A helical minibinder against a DUF5072 protein

The surface covered by the binder ran across several strands of a DUF5072 domain-containing protein from Enterococcaceae, from a segment near the amino terminus to a loop rich in charged residues. The binder, 68 residues long, met it with two helices. All structures and binding effects described here were computed, and experiments might show something different.

Target sequence: MIEQLALSDLLSGVLNVLRQSIKDIPILDYVPKDQDIPFVNVEVVGVEPVPSKTMWKDKYIIYIHGWADGSESSVPIFDIADKIREAMTVAVKLPEGYNLLLQKPEGVQRILQDEADVRHVVVGYALTVTYGFKIKI

Starting binder sequence: SILDAIDEIYDSVEDLRRDWIDEREQAIEDGESQEIIQATLSIAQTLFETVSSLAMLYRRVKKALANQ

A model of the two together, with the target as the first chain:
């Protein structure tokens, strides 16, 4: 019986898509304590069941974070946000047994400015995944 | 040093975050309830946010000290 998609498999799929499009910036699944700016990291924010009579479905909420120098302008952080959005026009690939029904942009969730020199953008995506059939009605 | 203190806290929270990711994977494998599985994700997310804040704090302090 196929189980709910593991977070590591979801993350790997998203990381792969980002890394295929964004070659010059590190794409990570956490924030290292001394990571050079700029970088991108991916966070799974939530998993919500989606009602369906015939199939098991979950909606995964993903935040993709960009971090850039903001000491001179907002252009670097906007460029990262654009690169993220462009990369995510390509569908995430999932392991056998899991099907991606929808990869929906949720838009820029936040733009934060640290008083020092770091800008931080959060771009949201919702991925709806099916992974098996329910007992027939 | 203050950097060493921040580093030690960062490492501890990051280790805990990774442990809770492992707990989620174990809970899925063990067939635990969706409520339990969701709780492990929520804990890991909170730890992710804490790690991110510590990383930025470390970076900020390191820069401040280098500008002395």
């Amino acid at each position: 019986m196929i189980e709910q998609l593991a977070l590591s498999d979801l993350l790997s799929g998203v990381l792969n898509v980002l890394r295929q499009s964004i070659k010059d910036i590190p794409i990570l699944d956490y924030v290292p304590k001394d990571q050079d700016i700029p970088f991108v990291n991916v966070e799974v924010v939530g998993v919500e069941p989606v009602p369906s009579k015939t199939m098991w479905k979950d909606k995964y909420i993903i935040y993709i974070h960009g971090w850039a120098d903001g000491s001179e302008s907002s252009v670097p952080i906007f460029d990262i946000a654009d690169k993220i959005r462009e990369a995510m026009t390509v569908a995430v690939k999932l392991p056998e047994g899991y099907n991606l029904l929808l990869q929906k942009p949720e838009g820029v969730q936040r733009i934060l400015q640290d008083e020092a020199d770091v800008r931080h953008v959060v771009v949201g995506y919702a991925l709806t995944v099916t992974y098996g059939f329910k007992i027939k009605i | 040093s203050i950097l060493d203190a921040i580093d030690e806290i960062y490492d501890s929270v990051e280790d805990l975050r990774r442990d809770w990711i492992d707990e989620r994977e174990q809970a899925i494998e063990d067939g635990e309830s969706q409520e339990i599985i969701q709780a492990t994700l929520s804990i890991a997310q909170t730890l992710f946010e804490t790690v991110s804040s510590l990383a930025m704090l470390y970076r900020r302090v390191k820069k401040a000290l280098a500008n002395q």

Each candidate was made from the baseline, the best design so far, and its substitutions were kept only if predicted binding improved.

The first candidate carried M56I in helix 2, where methionine rested against the target's Trp67. Judged against the baseline, its predicted hold was looser. No reliable binding arrangement emerged, but branched isoleucine may have fitted the indole ring less well than flexible methionine.

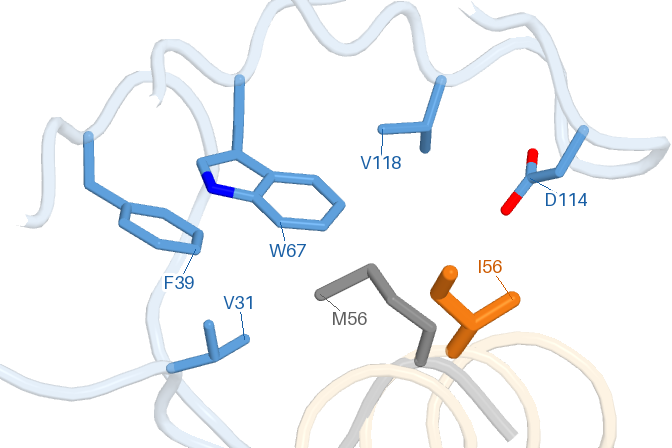
M56I is shown with the old side chain gray, the new one orange, and target residues, including Trp67 and Val118, blue. These views use one predicted model apiece and draw its polar contacts as dashes; a bond that most other predictions lack is treated as absent in the text.

Q34N and A55W were paired in helix 2. Gln34 had grazed the target's Gln4, while Ala55 lay against target Val31 and Lys33. Once both were introduced, the modelled interaction weakened. The binder's placement became uncertain; tryptophan may have crowded the loop, although its effect was not isolated.

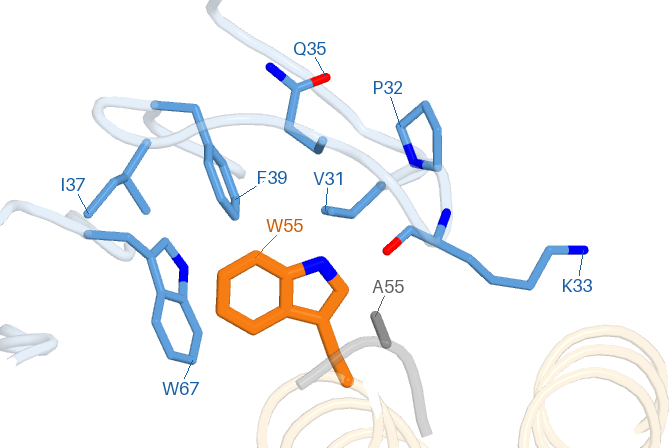
A55W is shown with target residues including Val31, Lys33 and Ile37.

Y10E replaced a helix 1 tyrosine that hydrogen-bonded to the backbone of target Val31 and Lys33 and leaned on Pro32 and Lys33. There was reason to expect weaker binding. New contacts could not be assigned, but glutamate presumably lacked the ring's packing surface and the hydroxyl's ability to donate a hydrogen bond.

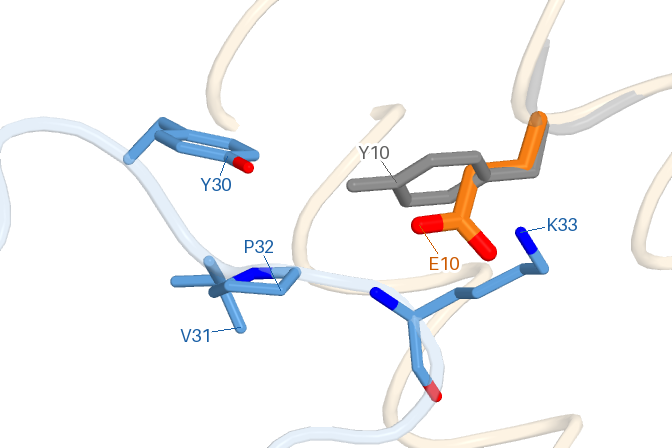
Y10E is overlaid on the earlier pose, beside target Val31, Pro32 and Lys33.

R60N changed a helix 2 arginine that formed a salt bridge with target Asp114. What it produced was essentially unaltered predicted binding. Asn60 made no lasting contact, while binder Gln34 reached target Pro49, suggesting that the bridge was dispensable or its loss offset.

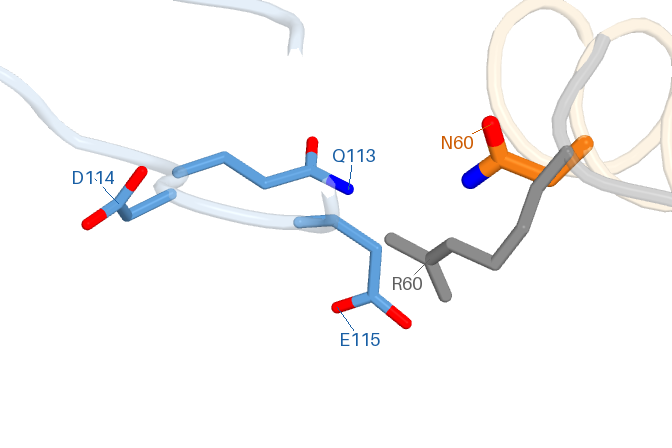
R60N is shown with target Gln113, Asp114 and Glu115.

R59F altered the neighbouring arginine, which lay along target Ile37. Compared with the baseline, this candidate's computed grip was looser. It had no dependable pose, but the result suggested that a nonpolar ring could not replace a flexible, charged chain beside this polar loop.

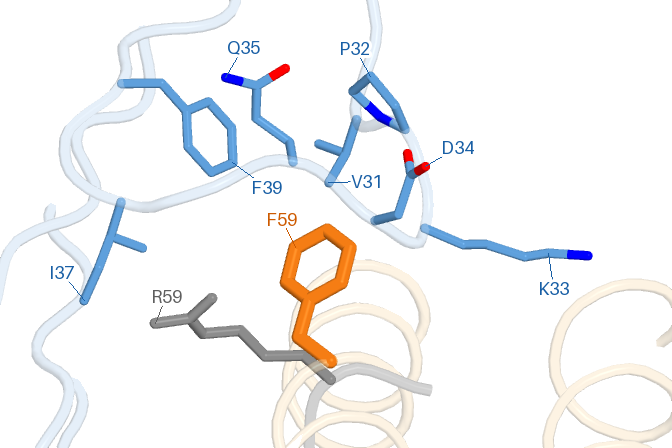
R59F is shown with target residues including Asp34, Gln35 and Ile37.

Y10M and E25A changed helix 1 at the loop-binding tyrosine and at a glutamate that skimmed target Ala6, Leu7 and Ser8. With both in place, the predicted interaction weakened. The arrangement was unresolved. Loss of the tyrosine's hydrogen bonds would fit both this result and Y10E, though E25A may have contributed.

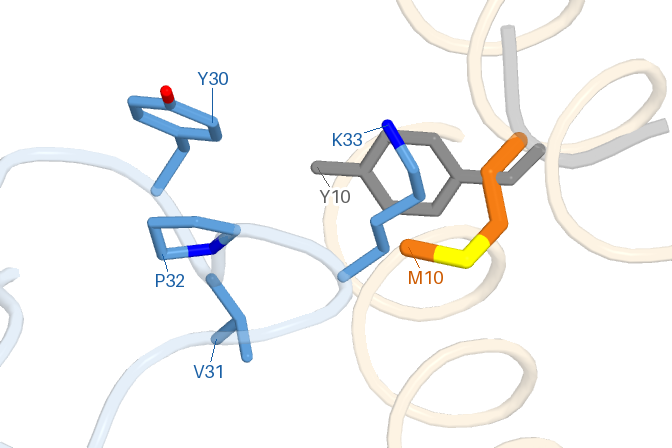
Y10M is overlaid on the earlier pose, beside target Val31, Pro32 and Lys33.

R24Y replaced a helix 1 arginine that hydrogen-bonded to target Gln4 and touched Leu7. Binding was expected to be stronger, and this candidate became the baseline. Tyr24 kept the Leu7 contact without the hydrogen bond, and binder Gln34 met target Pro49. An uncharged residue perhaps suited the nonpolar leucine better.

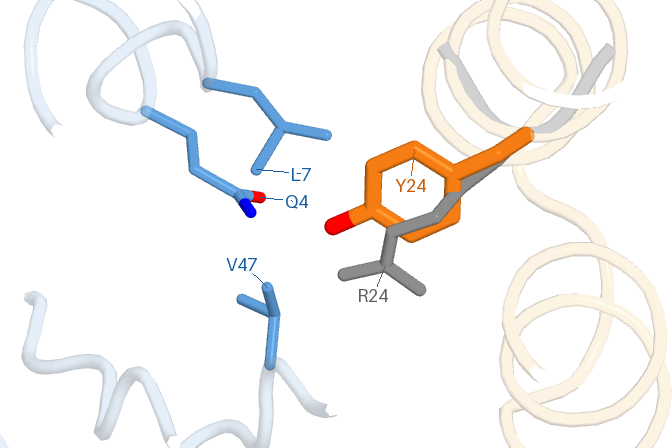
R24Y is shown near target Gln4, Leu7 and Val47, with the old binder overlaid on the new pose.

Y24A then removed that ring from beside target Leu7. The result was tighter predicted binding, and alanine was carried forward. Ala24 only brushed Leu7, but binder Ile28 now reached it, while binder Glu25 and Gln38 gained hydrogen bonds to target Ser8 and the Val45 backbone, respectively. Binder Ser52 and Met56 lost contacts with target Val31 and Phe39. The small side chain probably let its neighbours settle closer.

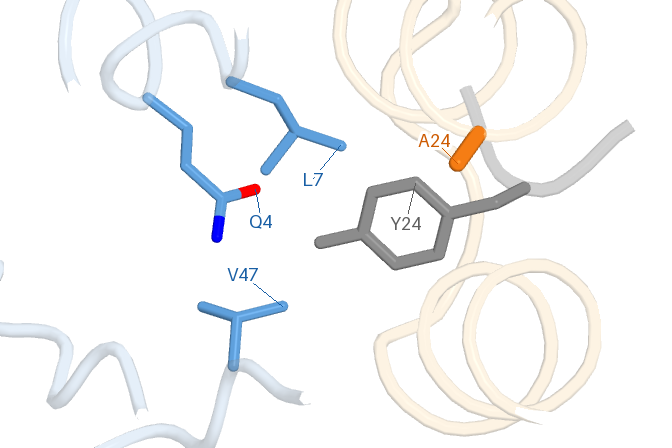
Y24A is shown with target Gln4, Leu7 and Val47.

E25Y replaced the glutamate that now touched target Ala6 and hydrogen-bonded to Ser8 and the Leu7 backbone. Against the baseline, the modelled hold was looser. Tyr25 lay on Ala6 and Leu7, and binder Leu41 reached target Val47, but this packing apparently did not repay the lost hydrogen bonds.

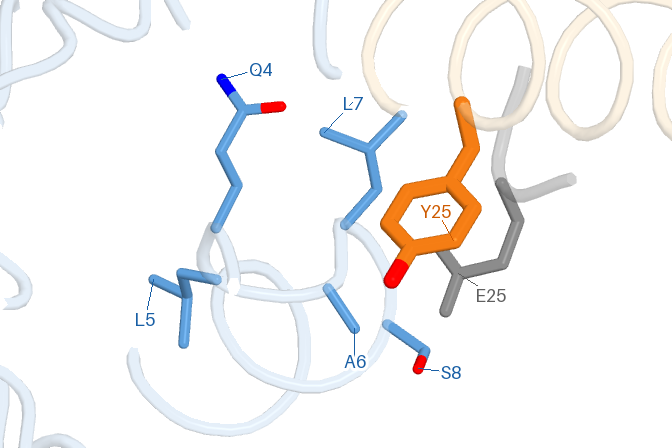
E25Y is shown with target residues including Ala6, Leu7 and Ser8.

D7E in helix 1 accompanied A55I in helix 2. Both original residues touched target Lys33, with Asp7 also forming a salt bridge. Once the pair was introduced, the predicted interaction weakened sharply. No trustworthy pose remained, and isoleucine may have left too little room for the lysine.

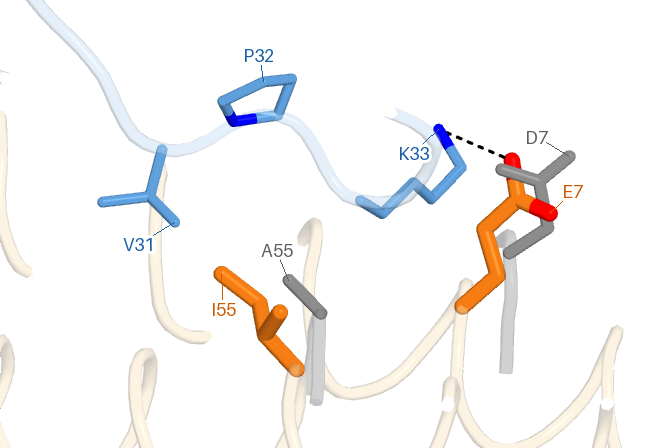
A55I and D7E are shown with target Val31, Pro32 and Lys33.

D7E was next combined with A55E, changing the same two contacts with target Lys33. There was reason to expect much weaker binding. The complex was again poorly defined, despite a charge complementary to lysine. Crowding at position 55 would fit all three larger residues, although none was tested alone and D7E could have shared responsibility.

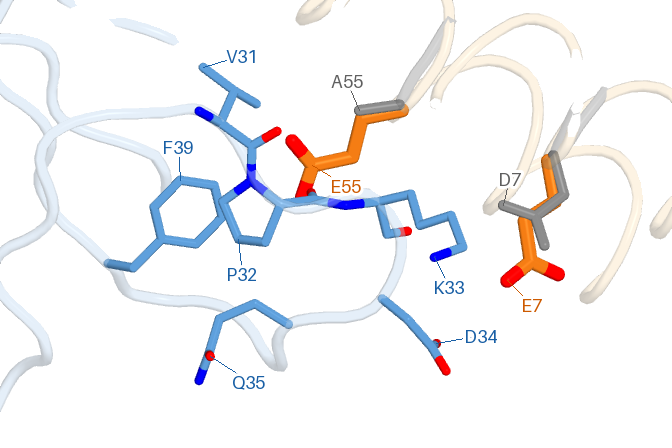
A55E and D7E are overlaid on the earlier pose, near target Val31, Lys33 and Asp34.

Q34N and F48N came together in helix 2. Gln34 had hydrogen-bonded to target Gln4 and touched Pro49, while Phe48 covered target Val31, Glu43 and His65. What the pair produced was tighter computed binding, and both were kept. Asn34 retained the Pro49 contact and Asn48 hydrogen-bonded to Glu43, though binder Arg60 lost its bridge to target Asp114. An amide plausibly suited the carboxylate better than a phenyl ring, but neither substitution could be credited alone.

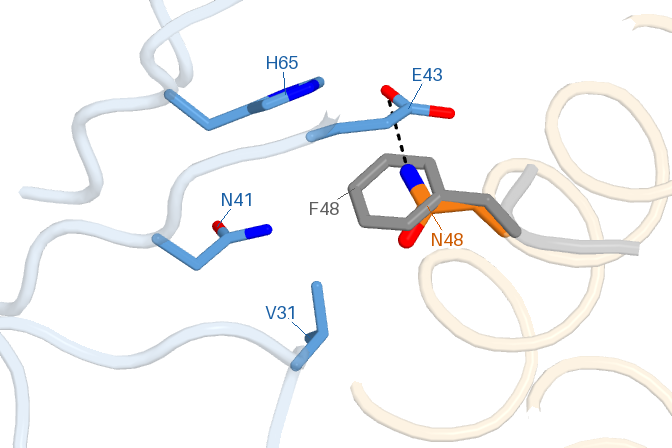
F48N is shown with target Val31, Asn41, Glu43 and His65.

D7K reversed the charge of the aspartate paired with target Lys33. The predicted hold was neither appreciably firmer nor looser, so the baseline stood. Lys7 still touched Lys33 without a salt bridge, implying that this charge pair contributed little.

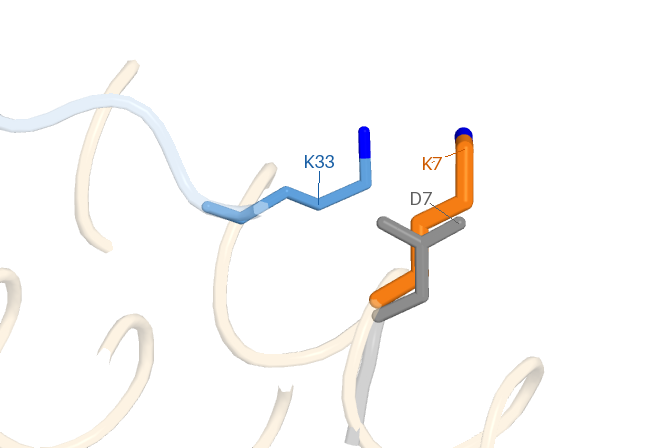
D7K is shown with target Lys33.

D7S changed the same bridging aspartate, together with I28L, farther along helix 1, where isoleucine contacted target Gln4 and Leu7. With these introduced, the modelled interaction strengthened, giving a new baseline. Ser7 hydrogen-bonded to target Lys33, binder Asp11 took over the salt bridge, and binder Asn34 reached target Glu48. Leu28 kept the same partners. Either the rearranged polar contacts or leucine's shape could have helped.

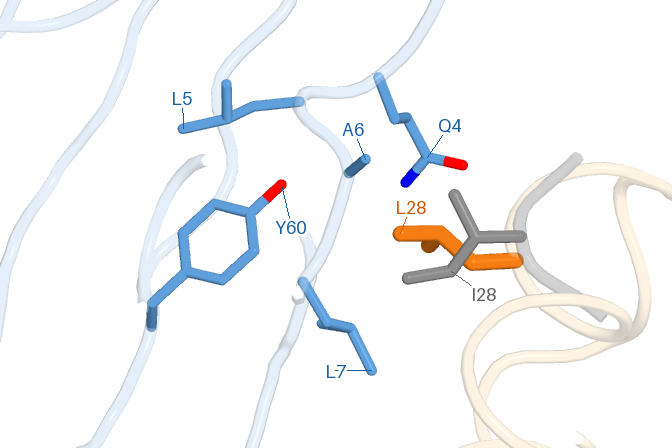
I28L is shown with target residues including Gln4, Leu7 and Tyr60.

S52A removed the hydroxyl from a helix 2 serine resting on target Trp67. Binding was expected to be about the same, and serine stayed. Ala52 touched target Val31 as well as Trp67, binder Glu25 and Leu28 met target Ala6, and binder Met56 met target Asp114. These added contacts did not explain the flat outcome.

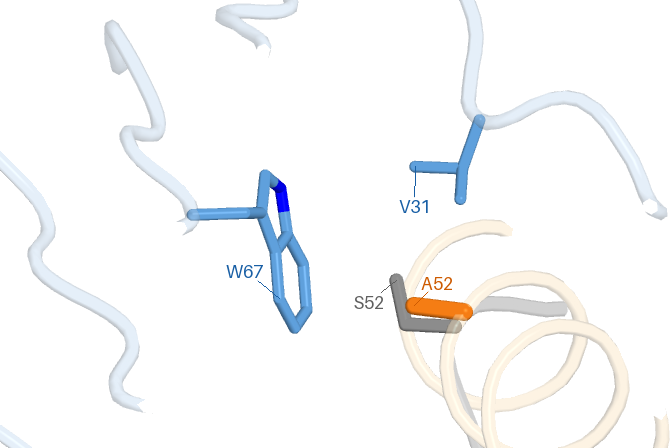
S52A is shown with target Val31 and Trp67.

L28A shortened the leucine against target Gln4 and Leu7, while E49P replaced a helix 2 glutamate with no stable partner. Together they produced weaker predicted binding. Ala28 scarcely reached Leu7, and binder Glu25 lost its hydrogen bonds to target Leu7 and Ser8. Binder Asn34 traded its contact with target Glu48 for hydrogen bonds to Gln4 and Asp58. Lost packing, helix strain from proline, or both may have been responsible.

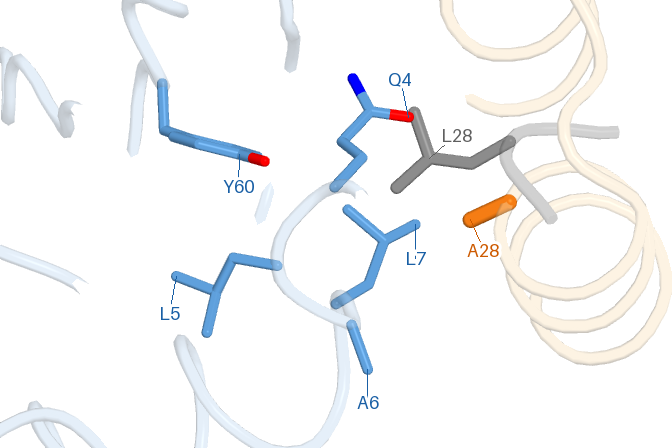
L28A is shown with target residues including Gln4, Leu7 and Tyr60.

S53A changed a helix 2 serine that made no persistent target contact. Judged against the baseline, the computed hold was about equal, and the substitution was dropped. Ala53 likewise had no partner, which probably explained the result, although binder Asp11 lost its bridge to target Lys33.

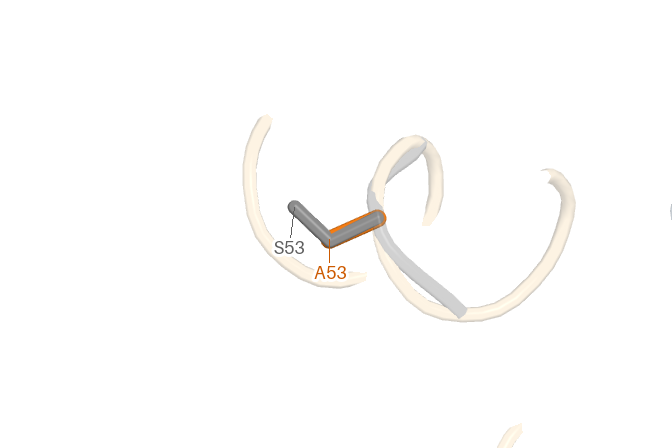
S53A is shown with no target residue close enough to draw.

The best design combined D7S, R24A, I28L, Q34N and F48N. It had a confidently modelled interface and was predicted to bind far better than the starting design.

Final binder sequence: SILDAISEIYDSVEDLRRDWIDEAEQALEDGESNEIIQATLSIAQTLNETVSSLAMLYRRVKKALANQ

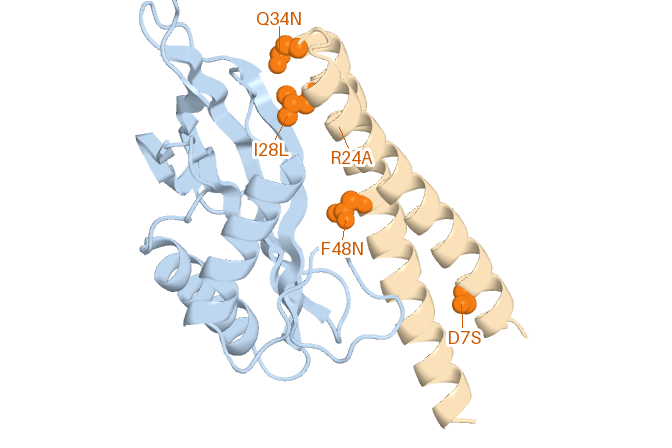
The final complex is shown with the target pale blue, the binder pale orange, and side chains that differ from the start as orange spheres.

Around the target's Lys33 loop, the predictions favored binder Tyr10 for backbone hydrogen bonds, a small Ala55, and Arg59 along target Ile37, with flexible Met56 on nearby target Trp67. Binder Tyr58 and Lys62 also engaged the loop but went untested. Near target Leu7, the preferred combination was a small residue at binder position 24, hydrogen-bonding glutamate at 25 and a sizeable aliphatic chain at 28. Over the strands, asparagines at 34 and 48 were favored as a pair, the latter facing target Glu43.

Binder positions 7, 52, 53 and 60 tolerated the single substitutions tried, even where a salt bridge was lost. The predictions argued against the replacements tried for Tyr10, Glu25, Met56 and Arg59 and, less certainly because the substitutions were paired, against bulk at 55, truncation at 28 and proline within helix 2.